# Fitting a minibinder to a phage connector protein

A surface that mixes greasy helices, loop backbone and charged side chains poses a chemical problem: a binder has to cover the nonpolar parts without stranding polar groups away from both water and a partner. The phage gp6-like head-tail connector protein from Pseudomonadota offered such a surface to a 77-residue minibinder. All structures and outcomes here are a model's predictions, plausible but never measured.

Target sequence: MLTLAETKLHLRVDHGAEDAAITAMIAAAEASVREYLNAEALPDQPPVRAACLLLVGTLYVCRETVDSAAMVEGKLFERLLAPYRLMSV

Starting binder: SIKEHIENAIIILKSRDASDEIIEMFEELLEFDSLDDILEGLDDIKEELEKEGASSSIVLLHYMLRRRVKRAARESS

Predicted starting complex, target first:
């Protein structure tokens, strides 16, 4: 659902040196969101795109503190994704 | 596959300047044959990340991969 080009615009990256790494980050983020939604395909909805982009941003921008990882998985996903979560039988 | 996800994680680790120790520990995961062994390796990696004070990128990446492996192990039991 995310393209490399639109992700680079979001990250404000204007070079190609990190294209392989950003592609890998997109894949990791989308897999995590699919797991949270319990869905094989990502719904093409703005909050789902926002969650993917926020995860990619966290993977891309290295910060020294580690306390935000649990917040990304907890509060962010609950607020953005709960309405789209599919409950498997 | 889990091995493809581990390979993908290594690409990200190298781009985010993870320590050589952390990269080597992730690469060792590729040699394990069971999900339980991979999970144990990921727990060892968590301890090393805490010792090094690893960046938010590396901590999140590890967390995402561990959650994926744990889910896969649960589904295969």
């Amino acid at each position: 659902m995310l393209t490399l080009a639109e992700t680079k615009l979001h990250l404000r990256v204007d070079h190609g040196a990190e294209d392989a790494a950003i592609t890998a980050m997109i894949a990791a983020a989308e897999a995590s969101v699919r797991e949270y939604l319990n869905a094989e395909a990502l719904p093409d909805q703005p909050p789902v795109r926002a969650a993917c982009l926020l995860l990619v941003g966290t993977l891309y921008v290295c910060r020294e503190t580690v306390d935000s990882a649990a917040m990304v998985e907890g509060k962010l996903f609950e607020r953005l994704l709960a309405p789209y979560r599919l409950m498997s039988v | 596959s889990i091995k493809e996800h581990i390979e993908n994680a290594i690409i990200i680790l190298k781009s985010r300047d993870a320590s050589d120790e952390i990269i080597e520990m992730f690469e060792e995961l590729l040699e394990f044959d069971s999900l339980d062994d991979i999970l144990e390796g990921l727990d060892d990696i968590k301890e090393e990340l805490e010792k090094e004070g690893a960046s938010s990128s590396i901590v999140l990446l590890h967390y995402m991969l561990r959650r994926r492996v744990k889910r896969a192990a649960r589904e295969s039991s």

Every substitution was in the binder, and each mutant was built on and compared with the running best, initially the starting design.

## Helices 1 and 4 and their surroundings

The first mutant combined S56Q and H62W. S56 hydrogen-bonded to the backbone of target R63, while H62 had no steady partner. Introducing the pair left predicted affinity about unchanged. Q56 bonded backbone to backbone with target E64 and reached V66 and M71, and W62 met target V72, for no evident net gain.

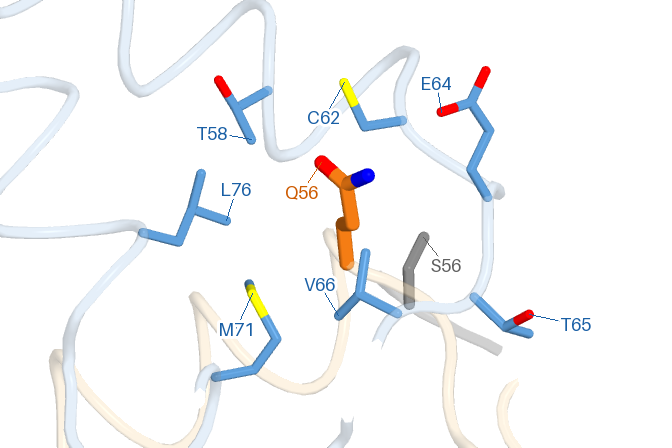
S56Q near target C62, E64, V66 and M71, with the old side chain gray, the new one orange and the target blue. Only one of the repeated predictions is pictured each time, with dashes for its possible hydrogen bonds; only those that persist from model to model count as bonds in the text.

Next came R16L and L60F. R16 formed a salt bridge with target E18, lay against M25 and bonded to the Y60 backbone; L60 touched target T58 and L59. The model estimated that the pair greatly diminished binding, and found no reliable pose. Leucine cannot make arginine's polar bonds, a possible cause.

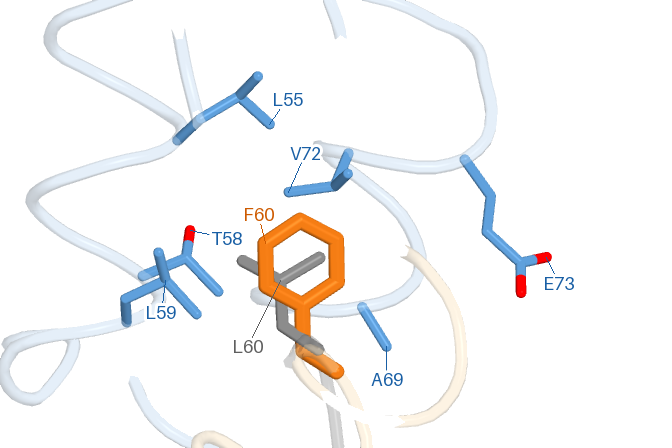
L60F near target L55, T58, L59 and E73.

E7K and L49I changed residues with no steady target contact. After these substitutions, the binder was expected to hold on about as tightly as the running best. Neither new side chain engaged the target.

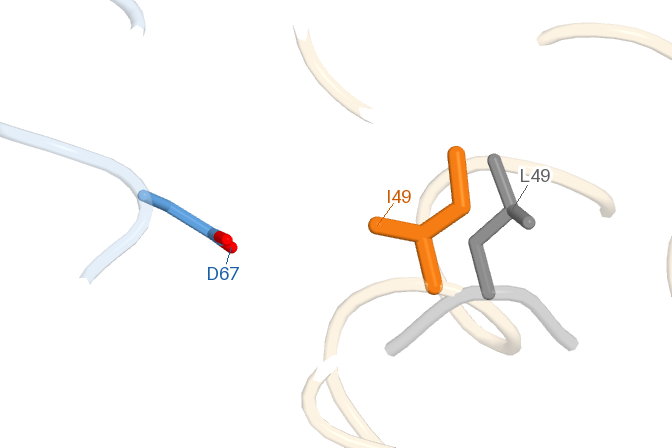
L49I near target D67.

S15D, at a serine that grazed target A21 and M25, was paired with L60F, at the leucine beside target T58 and L59. Expected binding was on par with the running best's. D15 sat near the like charge of target E18, while F60 added target L55 and E73. This tolerance of phenylalanine pointed to R16L as the earlier liability.

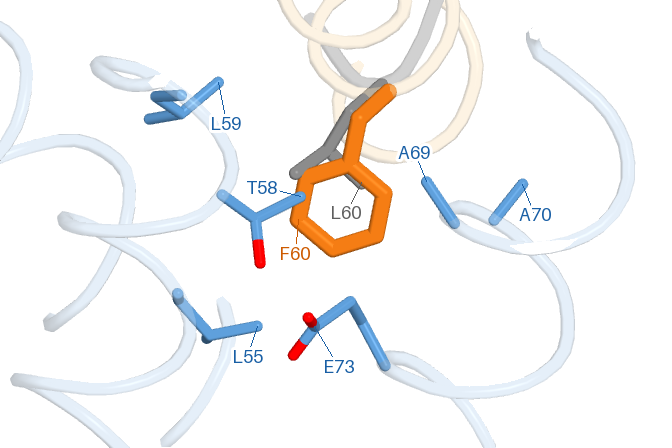
L60F near target L55, T58, L59 and E73.

S57F and R71T replaced hydrogen-bond donors: S57 bonded to the backbone of target T58 and L59, and R71 to target E35 and N38. Carrying both, the binder was impaired in predicted binding. F57 touched target L59, C62 and R63 but lacked serine's hydroxyl, and T71 kept E35 but lost N38. Either loss could have mattered.

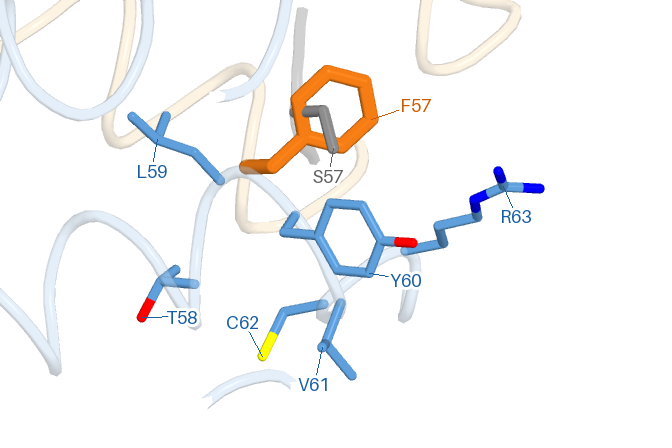
S57F near target T58, L59, C62 and R63.

R16E altered the partner of target E18, and M64Y a methionine resting on target A28. Introducing them sharply decreased predicted affinity, leaving no dependable pose. Glutamate might have been repelled by E18, or tyrosine crowded by the target helix.

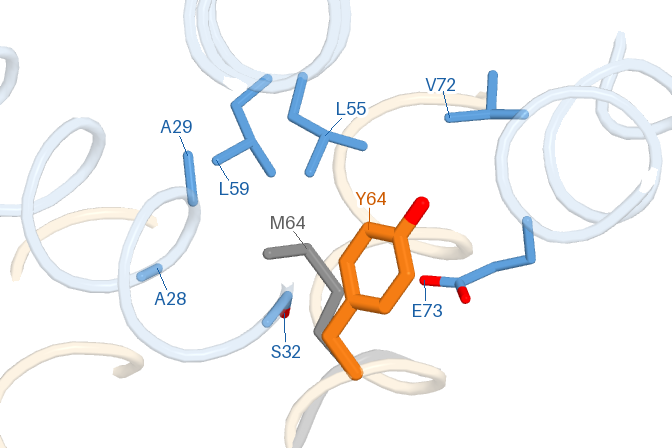
M64Y, overlaid on the earlier pose, near target A28, S32, L55 and L59.

L61N and R67L changed a leucine touching target L59 and an arginine skimming target Y36 and F77. The model estimated far weaker binding and could not place the binder with confidence. A polar amide might suit L59 poorly, but the substitutions were not separated.

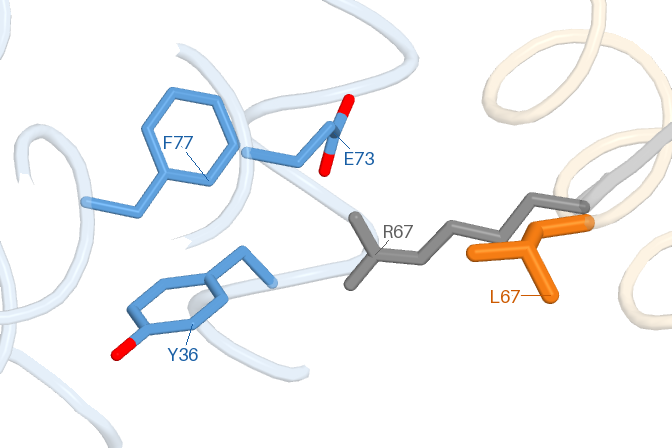
R67L, overlaid on the earlier pose, near target Y36, E73 and F77.

L60S and R67Y revisited the residues beside target T58 and L59 and beside Y36 and F77. Afterwards the binder was predicted to hold on far more loosely, with no trustworthy pose. Serine offers little of the nonpolar surface that leucine and phenylalanine share, though losing R67 could also have been responsible.

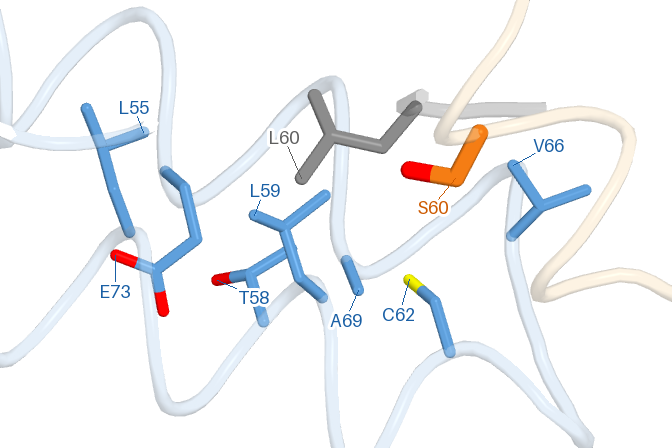
L60S near target L55, T58 and L59.

I11V shortened a side chain on target A24, and S55G removed one brushing target C62 and R63. Expected binding matched the running best's. V11 still reached A24 and G55 stayed peripheral, so little apparently depended on the missing atoms.

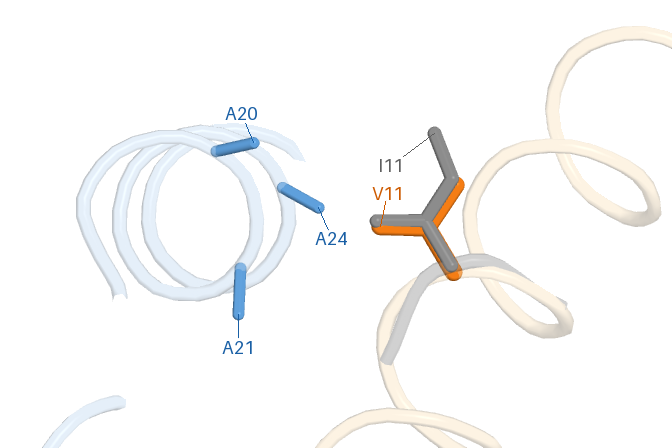
I11V near target A20, A21 and A24.

## The far end of helix 4

L49I, at a position still without target contact, returned with R68I. R68 hydrogen-bonded to target S32 and formed a salt bridge with E35. Carrying the pair, the binder improved in predicted binding and became the running best. I68 lay against target A31 and E35, while binder R71 gained a salt bridge to E35. Since L49I had appeared in a neutral mutant, R68I was the likelier cause, perhaps covering nonpolar surface while a neighbor satisfied the charge.

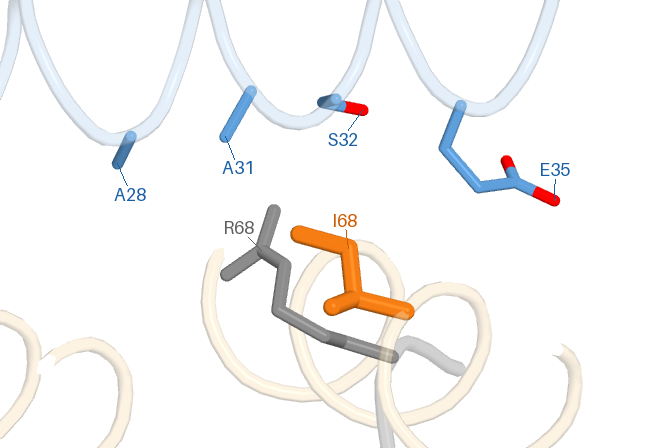
R68I near target A28, A31, S32 and E35.

## Helix 3 and the target's loop

E50L and S56Q followed. E50 had no steady contact, and S56 now bonded to the backbone of target V61. Introducing both increased predicted affinity, and this mutant became the running best. L50 covered target A69 and V72, with binder K46 and I49 also meeting V72. Q56 hydrogen-bonded to target E64 and touched C62, V66 and L76, while binder A54 paired with the V66 backbone. S56Q had brought no gain alongside H62W, so the new hydrophobic patch plausibly contributed, alone or with the glutamine.

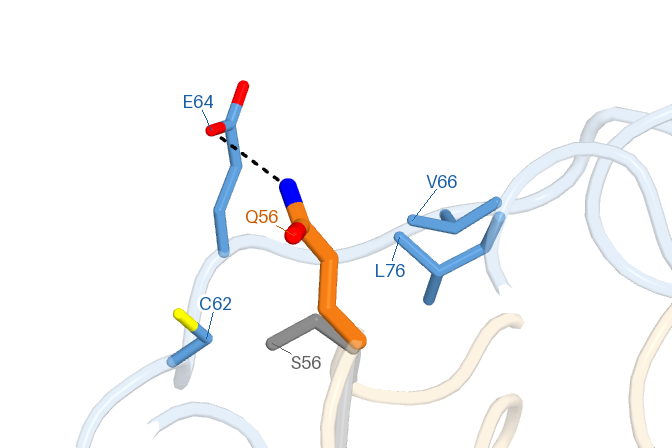
S56Q, with the old binder overlaid on the new pose, near target C62, E64, V66 and L76.

L50K and Y63E put charges in place of the leucine on target A69 and V72 and a tyrosine on target E73, G74 and F77. The model estimated that they diminished binding. Neither new residue held a contact, and binder K46 and I49 left V72, suggesting that this patch preferred nonpolar cover.

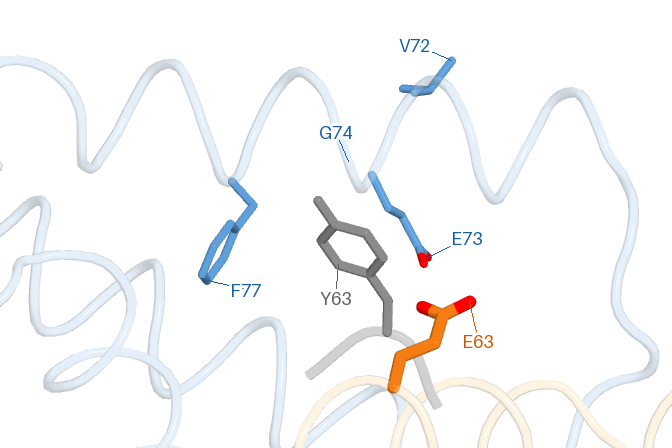
Y63E near target V72, E73, G74 and F77.

V59A and L61A trimmed residues touching target V66 and V72, and target L59, respectively. Afterwards the binder was expected to hold on about as tightly as the running best. Both alanines only grazed their partners, while binder I12 gained target L59, perhaps compensating. Bulk at 61 thus seemed dispensable.

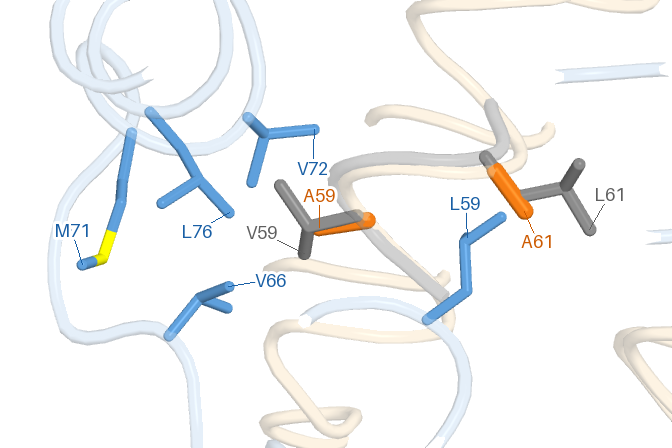
V59A and L61A near target L59, V66 and V72.

S15Q and Q56R lengthened a serine skirting target A21, M25 and R63 and the glutamine bonded to target E64. Expected binding was weaker than the running best's. Q15 hydrogen-bonded to target E18 and R56 formed a salt bridge with E64, but position 56 lost target C62 and V66, and binder S57 its bonds to T58 and L59. The new polar pairs apparently did not repay the disturbed fit.

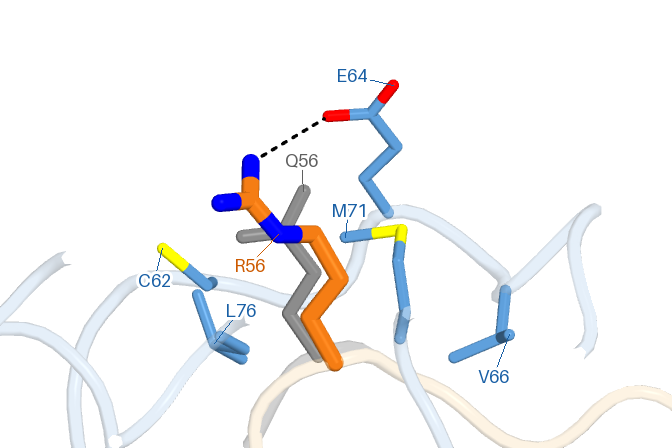
Q56R near target C62, E64, V66, M71 and L76.

## Around the target's M25, L59 and Y60

I12V and R16F changed an isoleucine on target A24 and M25 and the arginine linking target E18 and Y60. Carrying them, the binder was severely impaired in predicted binding. V12 kept its partners. F16 touched target M25, L59 and R63 but made neither polar link, their loss being the likelier cause, and helix 3 also shed contacts.

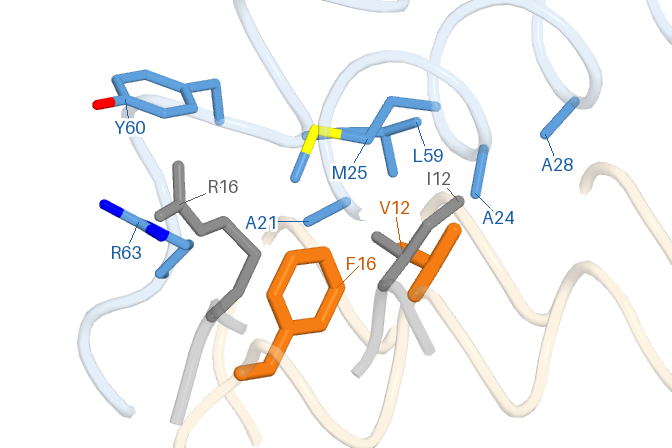
R16F and I12V near target A24, M25, L59, Y60 and R63.

R16K, at that same arginine, came with K46S, at a lysine on target V72. Introducing them decreased predicted affinity. K16 bonded to the backbone of target L59 and Y60 but lost E18 and M25, and S46 only brushed V72. Positive charge alone may not replace arginine's reach and branched head.

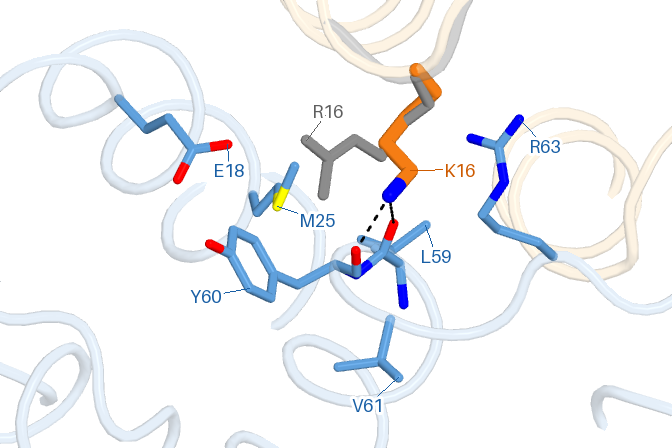
R16K near target E18, M25, L59 and Y60.

A54Q and L61F enlarged the residue paired with the target V66 backbone and the leucine on target L59. The model estimated that they greatly diminished binding. Q54 kept the backbone bond and F61 added target A28, but binder S57 lost its bonds to T58 and L59. The ring may have wedged the helices apart, though it was never tested alone.

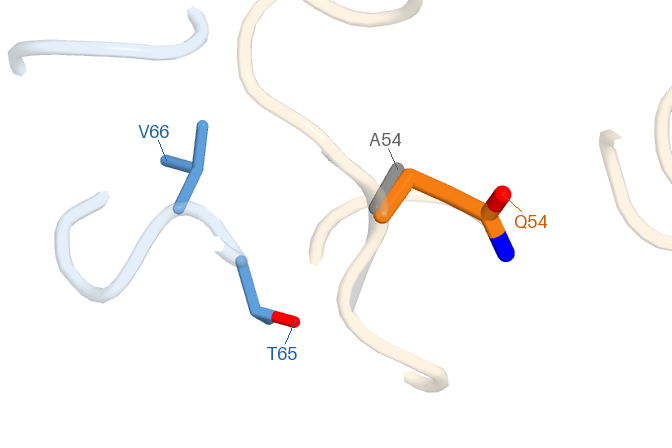
A54Q near target T65 and V66.

I12F and A54G altered the contact with target A24 and M25 and the alanine beside target V66. Afterwards the binder was predicted to hold on more loosely. F12 traded A24 for target L59, and binder R16 lost M25. G54 kept its backbone bond, so either crowding by the ring or a floppier loop could explain the decline.

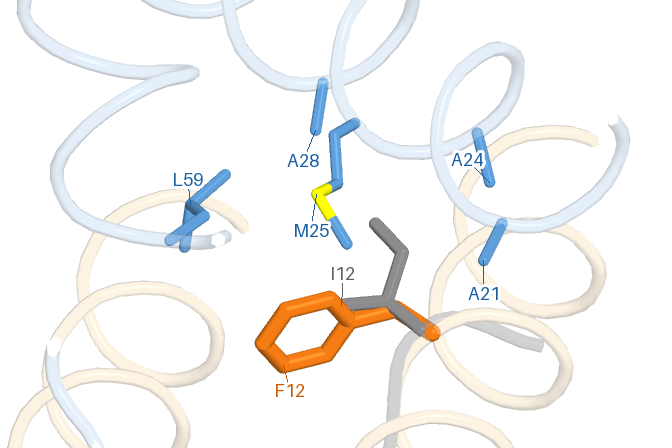
I12F near target A24, M25 and L59.

L50D and S57A replaced the leucine on target A69 and V72 and the serine bonded to the backbone of target T58, L59 and C62. Expected binding was weaker than the running best's. D50 scarcely reached the target, and A57 kept its backbone bond to C62 but lost the T58 and L59 bonds. Both changes plausibly contributed.

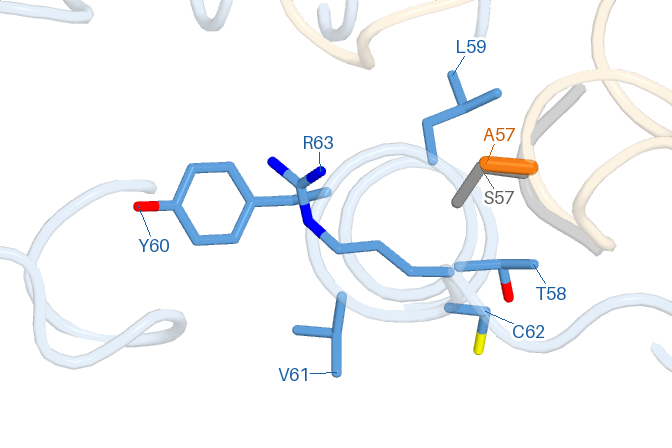
S57A near target T58, L59 and C62.

## What the site asks of a binder

The best design carried L49I, E50L, S56Q and R68I. It was predicted to bind far better than the start, through a confidently modelled interface.

Final binder: SIKEHIENAIIILKSRDASDEIIEMFEELLEFDSLDDILEGLDDIKEEILKEGASQSIVLLHYMLRRIVKRAARESS

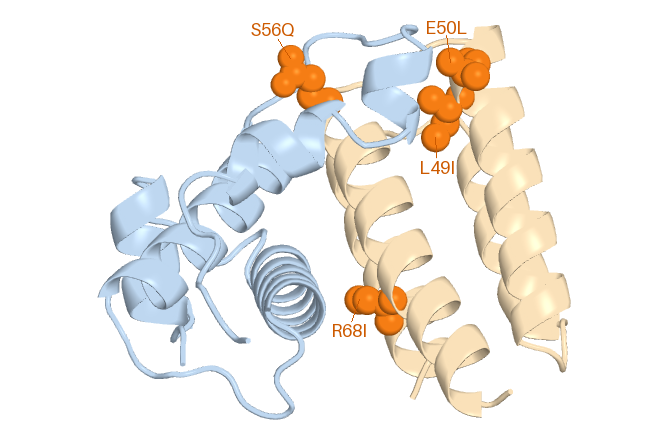
The final complex, with the target pale blue, the binder pale orange and the changed side chains as orange spheres.

The predictions favored nonpolar side chains across the middle of the interface: binder I12 on target A24 and M25, L60 and M64 around target L55, L59 and F77, and Y63 beside F77. They also favored extending that cover, with leucine at 50 on target A69 and V72 and isoleucine at 68 on target A31.

Polar groups were favored where they had specific partners: binder R16 with target E18 and the Y60 backbone, Q56 with E64, S57 with the T58 and L59 backbone, and R67 and R71 with E35. Binder positions 11, 55, 59 and 61 tolerated smaller residues.

Because substitutions came in pairs, the warnings remain inferences. The predictions argued against replacing binder R16, S57 or R67, against charge at 50 or 63, against serine at 60 or asparagine at 61, and against aromatic bulk at 12, 61 or 64.